Scientist: A histidine sits on a helix amid leucines at this site on our target, a bacterial thioesterase domain-containing protein.

The target sequence is: MSGHAEIPAGFAPLQSGGPFIQHNGPLYLRHEGSTVQFGFRVEQRHVNPMNNLHGGMMASFCDMLLPLSVHRKSSEVANRFLPTISLQIDYLAPAPLGAWVQGEAEPLRVTRSLVFAQGLVTADGVPCARVSGVFKIGPAVPPAAVE

The starting binder, a nanobody, is: QVQLQESGGGLVQAGGSLRLSCAASGRIKKIYFMGWYRQAPGKEREFVATISDDGSTDYADSVKGRFTISRDNAKNTVYLQMNSLKPEDTAVYYCAALTWVSYLLNYRNEAHYEYWGQGTQVTVSS

In silico complex, binder last:
């Protein structure tokens, strides 16, 4: 599709979130009304031998999608580190090389020590993954260093 | 859902001062960050200053020591005191606000802010 190198309007790169995301990103966010969306462009370095998004990269994206969406939607855990306890992904369809992969997610339950969340991921508008996760509520993290 | 309205812009001689205000209204649960950006004719919008709900501040190098950002959380209002103004400070000044936080956001990055005002013109004559 034309515009494969383009990022959809309104999306901007996230801060790296450490060396792993710095290497495998960039990941992007966009505010849309009262919600937030996250995404990335599938590049050659992200694909499996069949030129579709590697399931491991999808998992890495989902592992960011859920905590960030929880930060946006739950003031109780705003800016808390959320280590992953479990991440369950149903891979519904391939996301081909060049696709814009995008997701939204929400908390289902916040307990004293855990967050349960779920999300849906599309590739060029077509559902490609369903995810759920359980996260531990970790310590507060200082605001990102100002550069 | 949140509307931002800037005020306090105008014409001032070099070396003078201005104070900008930006009031947030609408459906507001909490505003974690408020900030100021500016855009001179023919230039990209640039970061000026940001302030968190706990009072932590950050400034662009070009305005450090001359500009002071402050906020009144009860009124959801942010202020920018601009002293020692220079012709290079001439720009439209925009207020921005963000209603959530994450250690994965960059609070200098304009694209991470959800709400924007319409801007107020500041003109510094020599």
């Amino acid at each position: 599709m034309s515009g494969h190198a383009e990022i959809p309007a309104g999306f901007a790169p996230l801060q790296s979130g450490g060396p792993f995301i710095q290497h495998n990103g960039p990941l992007y966010l966009r505010h849309e009304g009262s919600t937030v969306q996250f995404g990335f462009r599938v590049e050659q370095r992200h694909v499996n031998p069949m030129n579709n998004l590697h399931g491991g990269m999808m998992a890495s994206f989902c592992d960011m999608l859920l905590p960030l969406s929880v930060h946006r939607k739950s003031s109780e855990v705003a800016n808390r580190f959320l280590p992953t306890i479990s991440l369950q992904i149903d891979y519904l369809a391939p996301a081909p090389l060049g696709a814009w992969v995008q997701g939204e997610a929400e908390p289902l339950r916040v307990t004293r020590s855990l967050v349960f969340a779920q999300g849906l991921v599309t590739a060029d508008g077509v559902p490609c993954a369903r995810v759920s996760g359980v996260f531990k509520i970790g310590p507060a993290v200082p605001p990102a260093a100002v550069e | 859902q949140v509307q931002l309205q800037e005020s306090g812009g105008g014409l001032v001689q070099a070396g003078g001062s201005l104070r900008l205000s930006c009031a947030a209204s609408g459906r507001i649960k909490k505003i974690y960050f408020m900030g100021w950006y500016r855009q001179a004719p023919g230039k990209e919008r640039e970061f000026v200053a940001t302030i968190s709900d706990d009072g932590s501040t950050d400034y662009a190098d070009s305005v450090k020591g001359r500009f002071t950002i402050s906020r009144d959380n009860a009124k959801n209002t942010v202020y920018l005191q601009m002293n020692s103004l220079k012709p290079e400070d001439t720009a439209v000044y925009y207020c921005a606000a963000l209603t959530w936080v994450s250690y994965l956001l960059n609070y200098r990055n304009e694209a991470h802010y959800e709400y924007w005002g319409q801007g107020t013109q500041v003109t510094v004559s020599s």

Numbering sequentially along each chain, how do they meet?

Colleague: Every structure and binding effect here is computed, not measured. The nanobody uses its CDR3 loop: W100, S102 and Y103 surround that histidine, target H71, while L104 rests on target M64 and L68, and binder E114 pairs with target R72.

Scientist: Binder V101 lies against target A78 and N79. Would V101→A strengthen the grip?

Colleague: Yes, it strengthens predicted binding, and the change is kept. A101 makes a backbone-to-backbone hydrogen bond with N79. Binder Y103 gains contact with target R80 and a hydrogen bond to the target's L82 backbone, and binder L104 reaches target P67. A smaller side chain probably lets CDR3 settle closer.

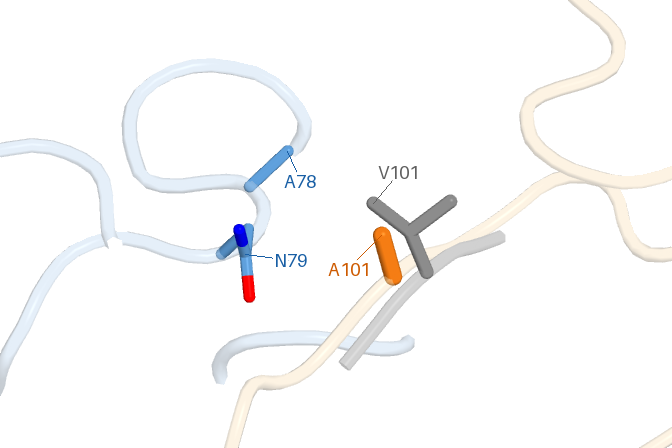
V101→A is shown beside target A78 and N79, with the old side chain gray, the new one orange and target residues blue. In every panel, a dashed line is a polar contact in that particular model; some don't hold up in repeat predictions, and the text doesn't count them.

Scientist: Binder Y32, in CDR1, rests on target A78. Does Y32→K bring stronger binding than the best design so far?

Colleague: No, modelled binding weakens. Lysine only grazes A78, whose methyl group likely suits a flat ring better than a flexible, charged chain.

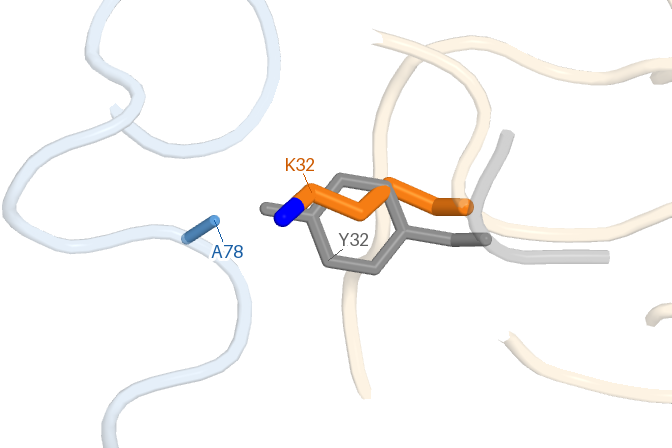
Y32→K is shown beside target A78.

Scientist: Binder Y103 contacts target H71, R80, F81 and V141, while binder D58 and Y107 graze target V146 and N79, respectively. Is a candidate with D58→L, Y103→I and Y107→D stronger or weaker?

Colleague: Far weaker in the prediction, with no reliable placement on the target. Losing the well-embedded Y103 ring is a plausible cause, but the changes cannot be separated.

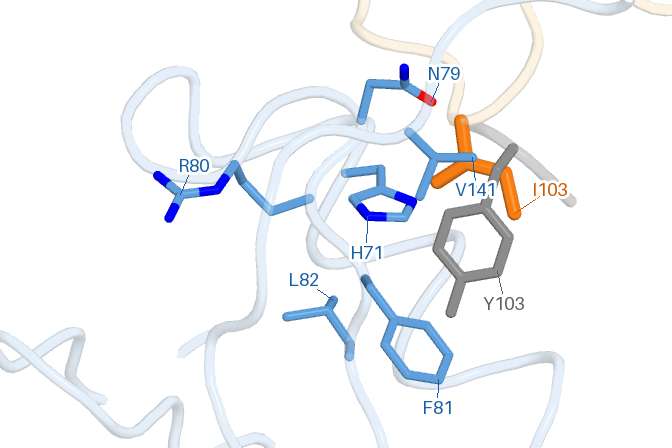
Y103→I is overlaid on the earlier pose near target H71, F81 and V141.

Scientist: Binder L104 nestles against target M64, P67 and L68, its backbone bonding to target S16. Is L104→I likely to harm binding?

Colleague: Yes, severe harm is predicted. Isoleucine keeps S16, M64 and L68 but trades P67 for target L14 and G17, and binder W100, A101 and Y103 each lose packing. Branching next to the backbone may displace the loop.

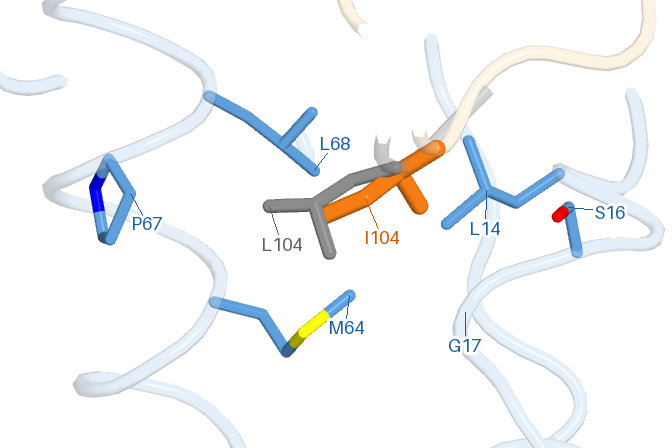
L104→I is shown among target L14, M64, P67 and L68.

Scientist: Beside that leucine, binder L105 touches target L68, and binder E114 meets target H31 and forms a salt bridge with target R72. Do L104→V, L105→F and E114→Y together do anything to binding?

Colleague: Yes, they greatly weaken computed binding, leaving no dependable pose. Valine shortens the reach, phenylalanine adds bulk and tyrosine removes the charge; any could be responsible.

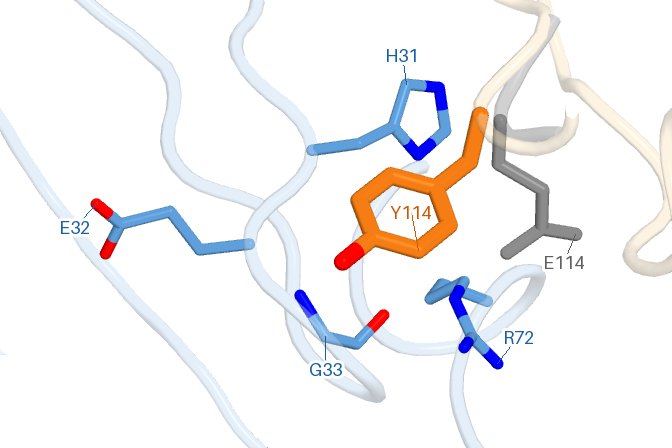
E114→Y is overlaid on the earlier pose near target H31 and R72.

Scientist: Binder Y107 only brushes target N79. Would Y107→Q tighten the grip?

Colleague: No, the predicted grip is far weaker, and the binder's placement becomes uncertain. So faint a contact doesn't explain that. The ring might support the shape of CDR3 itself.

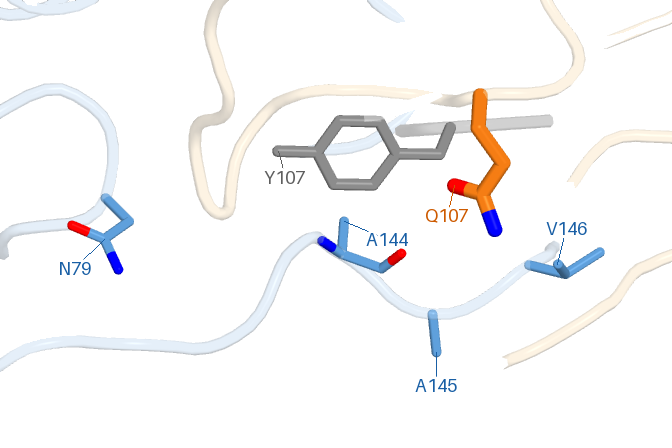
Y107→Q is shown near target N79, A144 and V146.

Scientist: Binder N106 hydrogen-bonds to the backbone of target Q15. Does N106→E bring about stronger binding?

Colleague: No, predicted binding roughly matches the best design so far, which keeps N106. Glutamate lies against target S16 instead, and binder L105 leaves target L68. The original hydrogen bond seems dispensable.

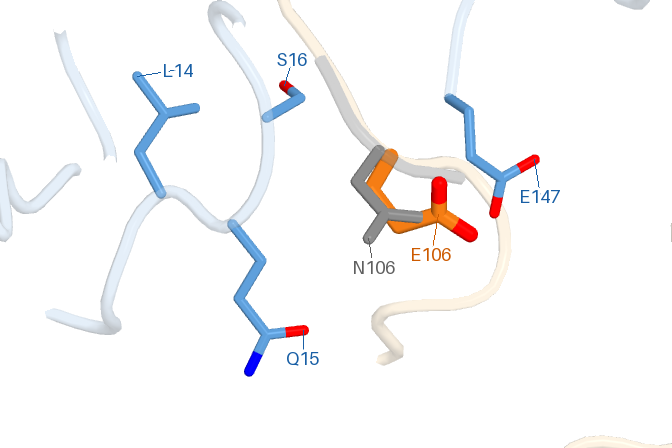
N106→E is shown beside target Q15 and S16.

Scientist: Binder F33 touches target P143, binder S56 in CDR2 has no steady partner, and binder L98 skims target H31. Which describes a candidate with F33→Y, S56→Y and L98→A: stronger or weaker?

Colleague: Stronger, by prediction, and all three carry forward. Y56 now rests on P143, Y33 only grazes it, and A98 has no lasting contact. Binder L105 and A111 gain target L14 and L29, respectively, while binder N106 loses its hydrogen bond. Aromatic rings stack well on proline, so Y56 may help, though this candidate doesn't isolate it.

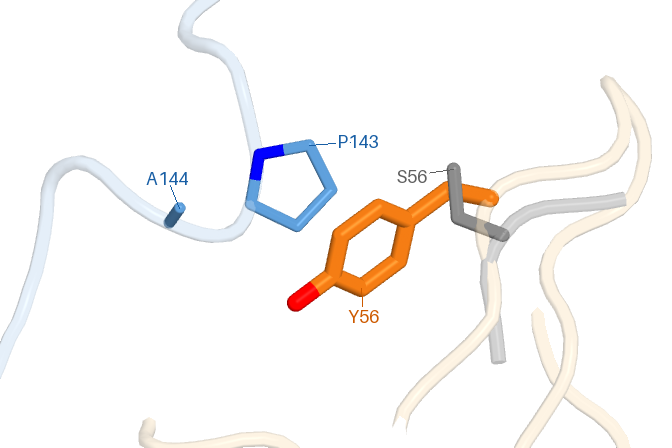
S56→Y is shown beside target P143 and A144.

Scientist: Binder Y103 lies among target H71, N79, R80, F81, V141 and V146, and bonds to the target's L82 backbone. Is Y103→D likely to be harmful?

Colleague: Yes, the predicted loss is large, with no trustworthy pose. Aspartate probably cannot fill the ring's space or reach L82, and burying its charge would be costly.

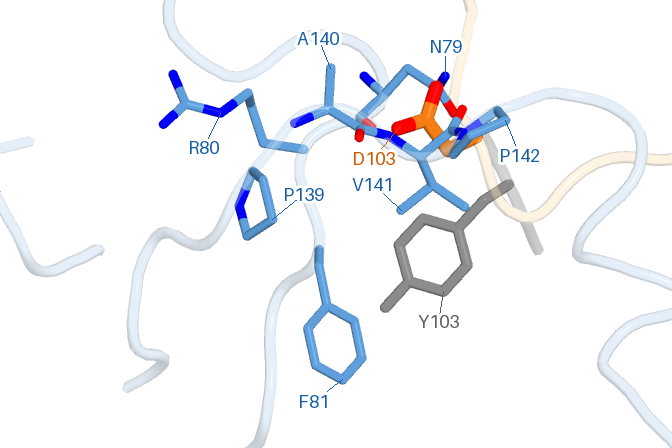
Y103→D is overlaid on the earlier pose near target N79, F81 and V141.

Scientist: Binder Y33 just brushes target P143. Does reverting it, Y33→F, do anything at all?

Colleague: Not really; it is modelled as neutral, and Y33 stays. Phenylalanine regains fuller contact with P143 without benefit. The earlier gain therefore probably comes from S56→Y, L98→A or both.

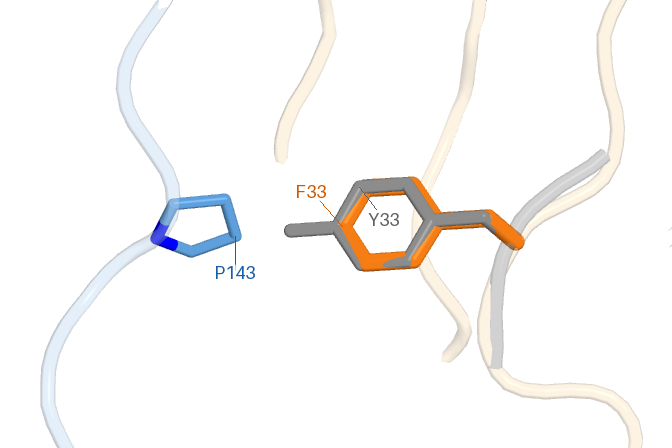
Y33→F is shown beside target P143.

Scientist: Binder Y56 covers target P143, binder L104 meets target M64, P67 and L68, and binder N106 grazes target S16. Would Y56→F, L104→S and N106→T strengthen the grip?

Colleague: No, the computed grip weakens sharply, and no convincing arrangement emerges. I suspect the small, polar serine facing a hydrophobic patch, but the other changes could contribute.

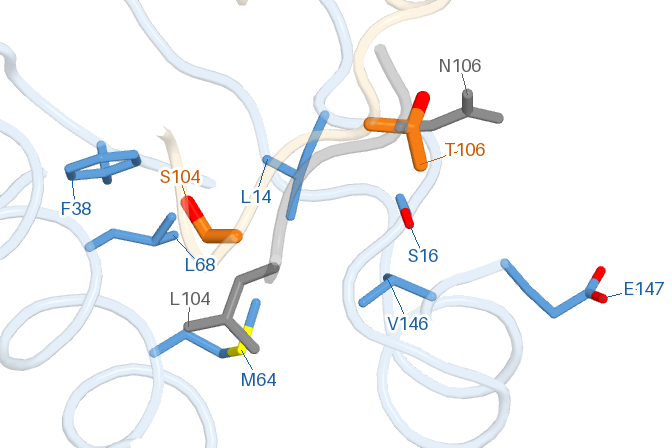
L104→S and N106→T are overlaid on the earlier pose near target S16, M64 and L68.

Scientist: Binder A101 sits against target N79, bonded backbone to backbone. Does A101→Y give stronger binding?

Colleague: No, binding is expected to weaken. Tyrosine touches target N79 and P143 and bonds to the target's V141 backbone, but binder positions 101 and 103 lose their backbone bonds to N79. As with valine, bulk seems to hinder close approach.

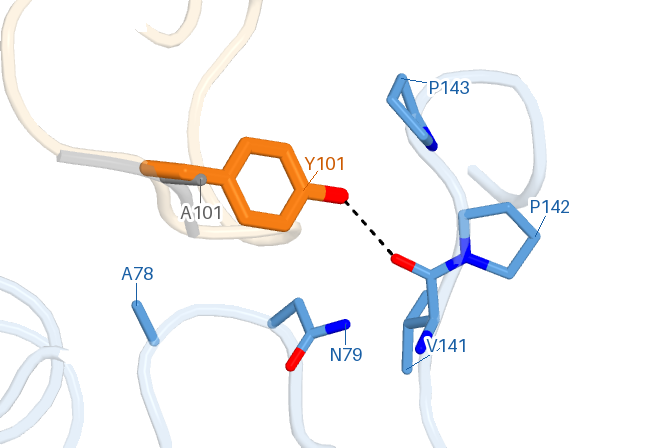
A101→Y is shown among target N79, V141 and P143.

Scientist: Binder S102 touches and hydrogen-bonds to target H71. Is the S102→Q candidate a stronger binder or a weaker one?

Colleague: A much weaker one, as modelled, without a credible pose. Glutamine can form hydrogen bonds too, but is probably too long for the space beside H71.

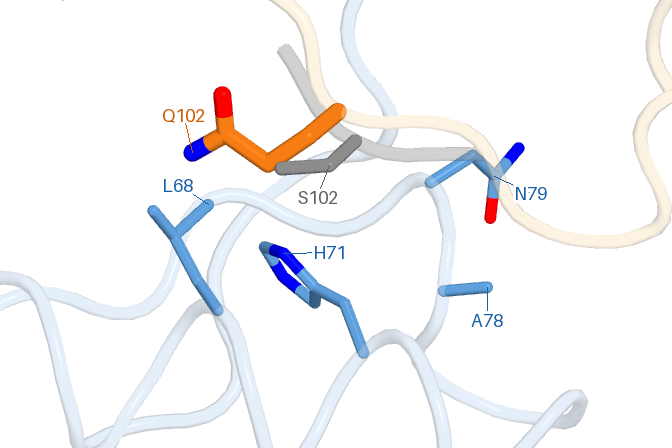
S102→Q is shown near target L68, H71 and N79.

Scientist: In the best design so far, binder H112 only skims target H31. Is H112→V likely to hurt?

Colleague: No, a large benefit is predicted, and the change is kept. Valine also only skims H31, so its own contact doesn't explain the gain. Binder W100 picks up target V36 and F38 while leaving H71, and binder L104 and L105 lose target M64 and L14, respectively. Valine may let the tryptophan settle onto the hydrophobic strands.

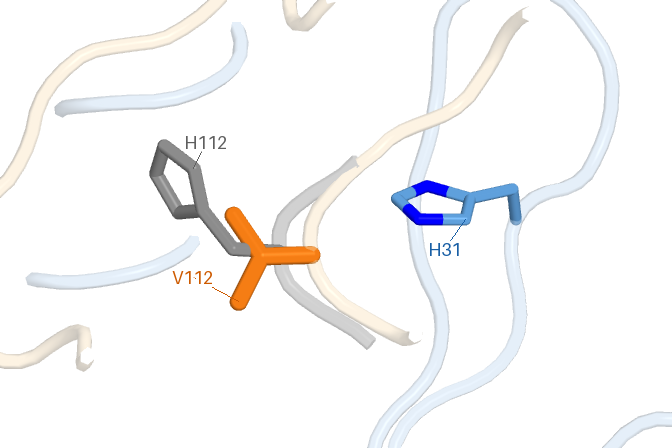
H112→V is shown beside target H31.

Scientist: Binder Y56 rests on target P143, binder A101 bonds to target N79, and binder V112 grazes target H31. Do Y56→S, A101→P and V112→H affect binding?

Colleague: Yes, they greatly weaken it in the prediction. S56 still touches P143, P101 keeps the N79 bond, and H112 bonds to target L14. Binder W100 gains target L68 and H71, while binder N109 loses packing on target Q15. Undoing the favorable valine likely contributes, though it isn't isolated here. Added contacts need not mean improvement.

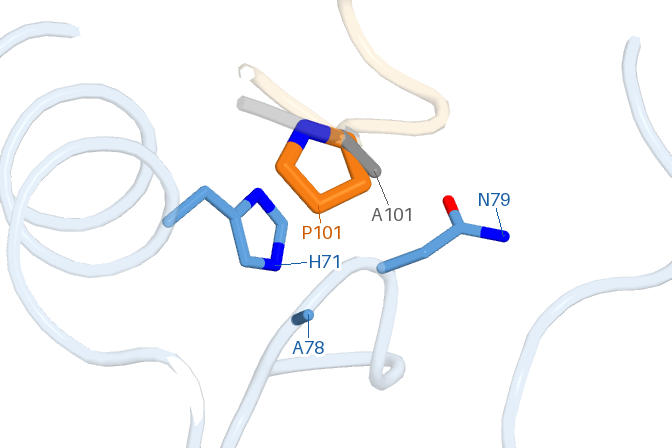
A101→P is shown near target H71, A78 and N79.

Scientist: Binder L105 leans on target L68. Would L105→M strengthen the hold?

Colleague: No, it weakens the predicted hold. Methionine keeps L68 and adds target L14, but binder W100 trades target V36 for L68 and H71. The longer chain may nudge the tryptophan away from the strands.

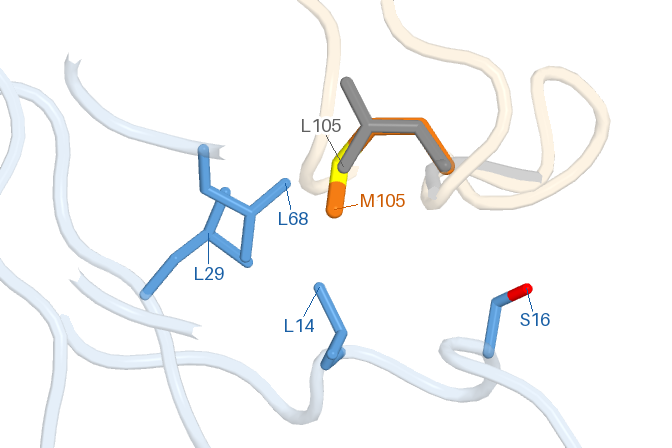
L105→M is shown among target L14, L29 and L68.

Scientist: Binder S102 still hydrogen-bonds to target H71. Does S102→T bring stronger binding?

Colleague: No, computed binding weakens. Threonine keeps that bond and adds target L68, but binder W100 loses target L29, V36 and F38. Even an extra methyl group appears to shift the loop, consistent with glutamine faring poorly here.

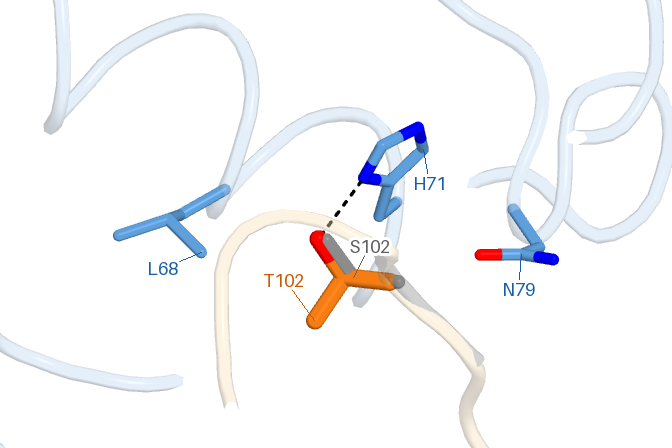
S102→T is shown beside target L68 and H71.

Scientist: Which design comes out best overall?

Colleague: The one carrying F33→Y, S56→Y, L98→A, V101→A and H112→V. It is predicted to bind far better than the start, with a confidently modelled interface.

Its sequence is: QVQLQESGGGLVQAGGSLRLSCAASGRIKKIYYMGWYRQAPGKEREFVATISDDGYTDYADSVKGRFTISRDNAKNTVYLQMNSLKPEDTAVYYCAAATWASYLLNYRNEAVYEYWGQGTQVTVSS

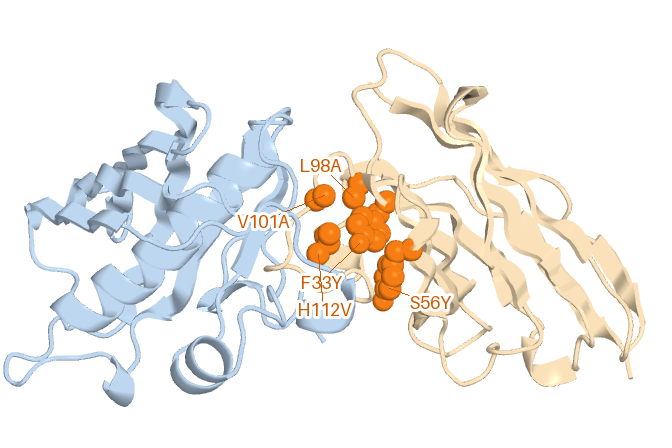
The whole final complex shows the target in pale blue and the binder in pale orange, with side chains that differ from the start as orange spheres.

Scientist: So what does this target want from a binder?

Colleague: The predictions favor a closely fitted CDR3 with large anchors around small residues. Binder W100, never itself changed, lies across target L29, H31, V36 and F38. Alanine at binder 101 allows backbone pairing with target N79, and serine at 102 offers target H71 a compact hydroxyl. Tyrosine at binder 103 fits against target F81 and V141 and bonds to L82, while leucines at binder 104 and 105 cover the target helix around L68.

Around that core, they favor tyrosine at binder 32 and 107 and valine at 112. A ring at binder 56 against target P143, and binder E114 paired with target R72, look useful, though neither is tested alone. They disfavor bulk at binder 101 or 102, charge in place of the rings at 32 or 103, and even similar hydrophobic replacements for those leucines, whose new contacts come at the expense of their neighbors'.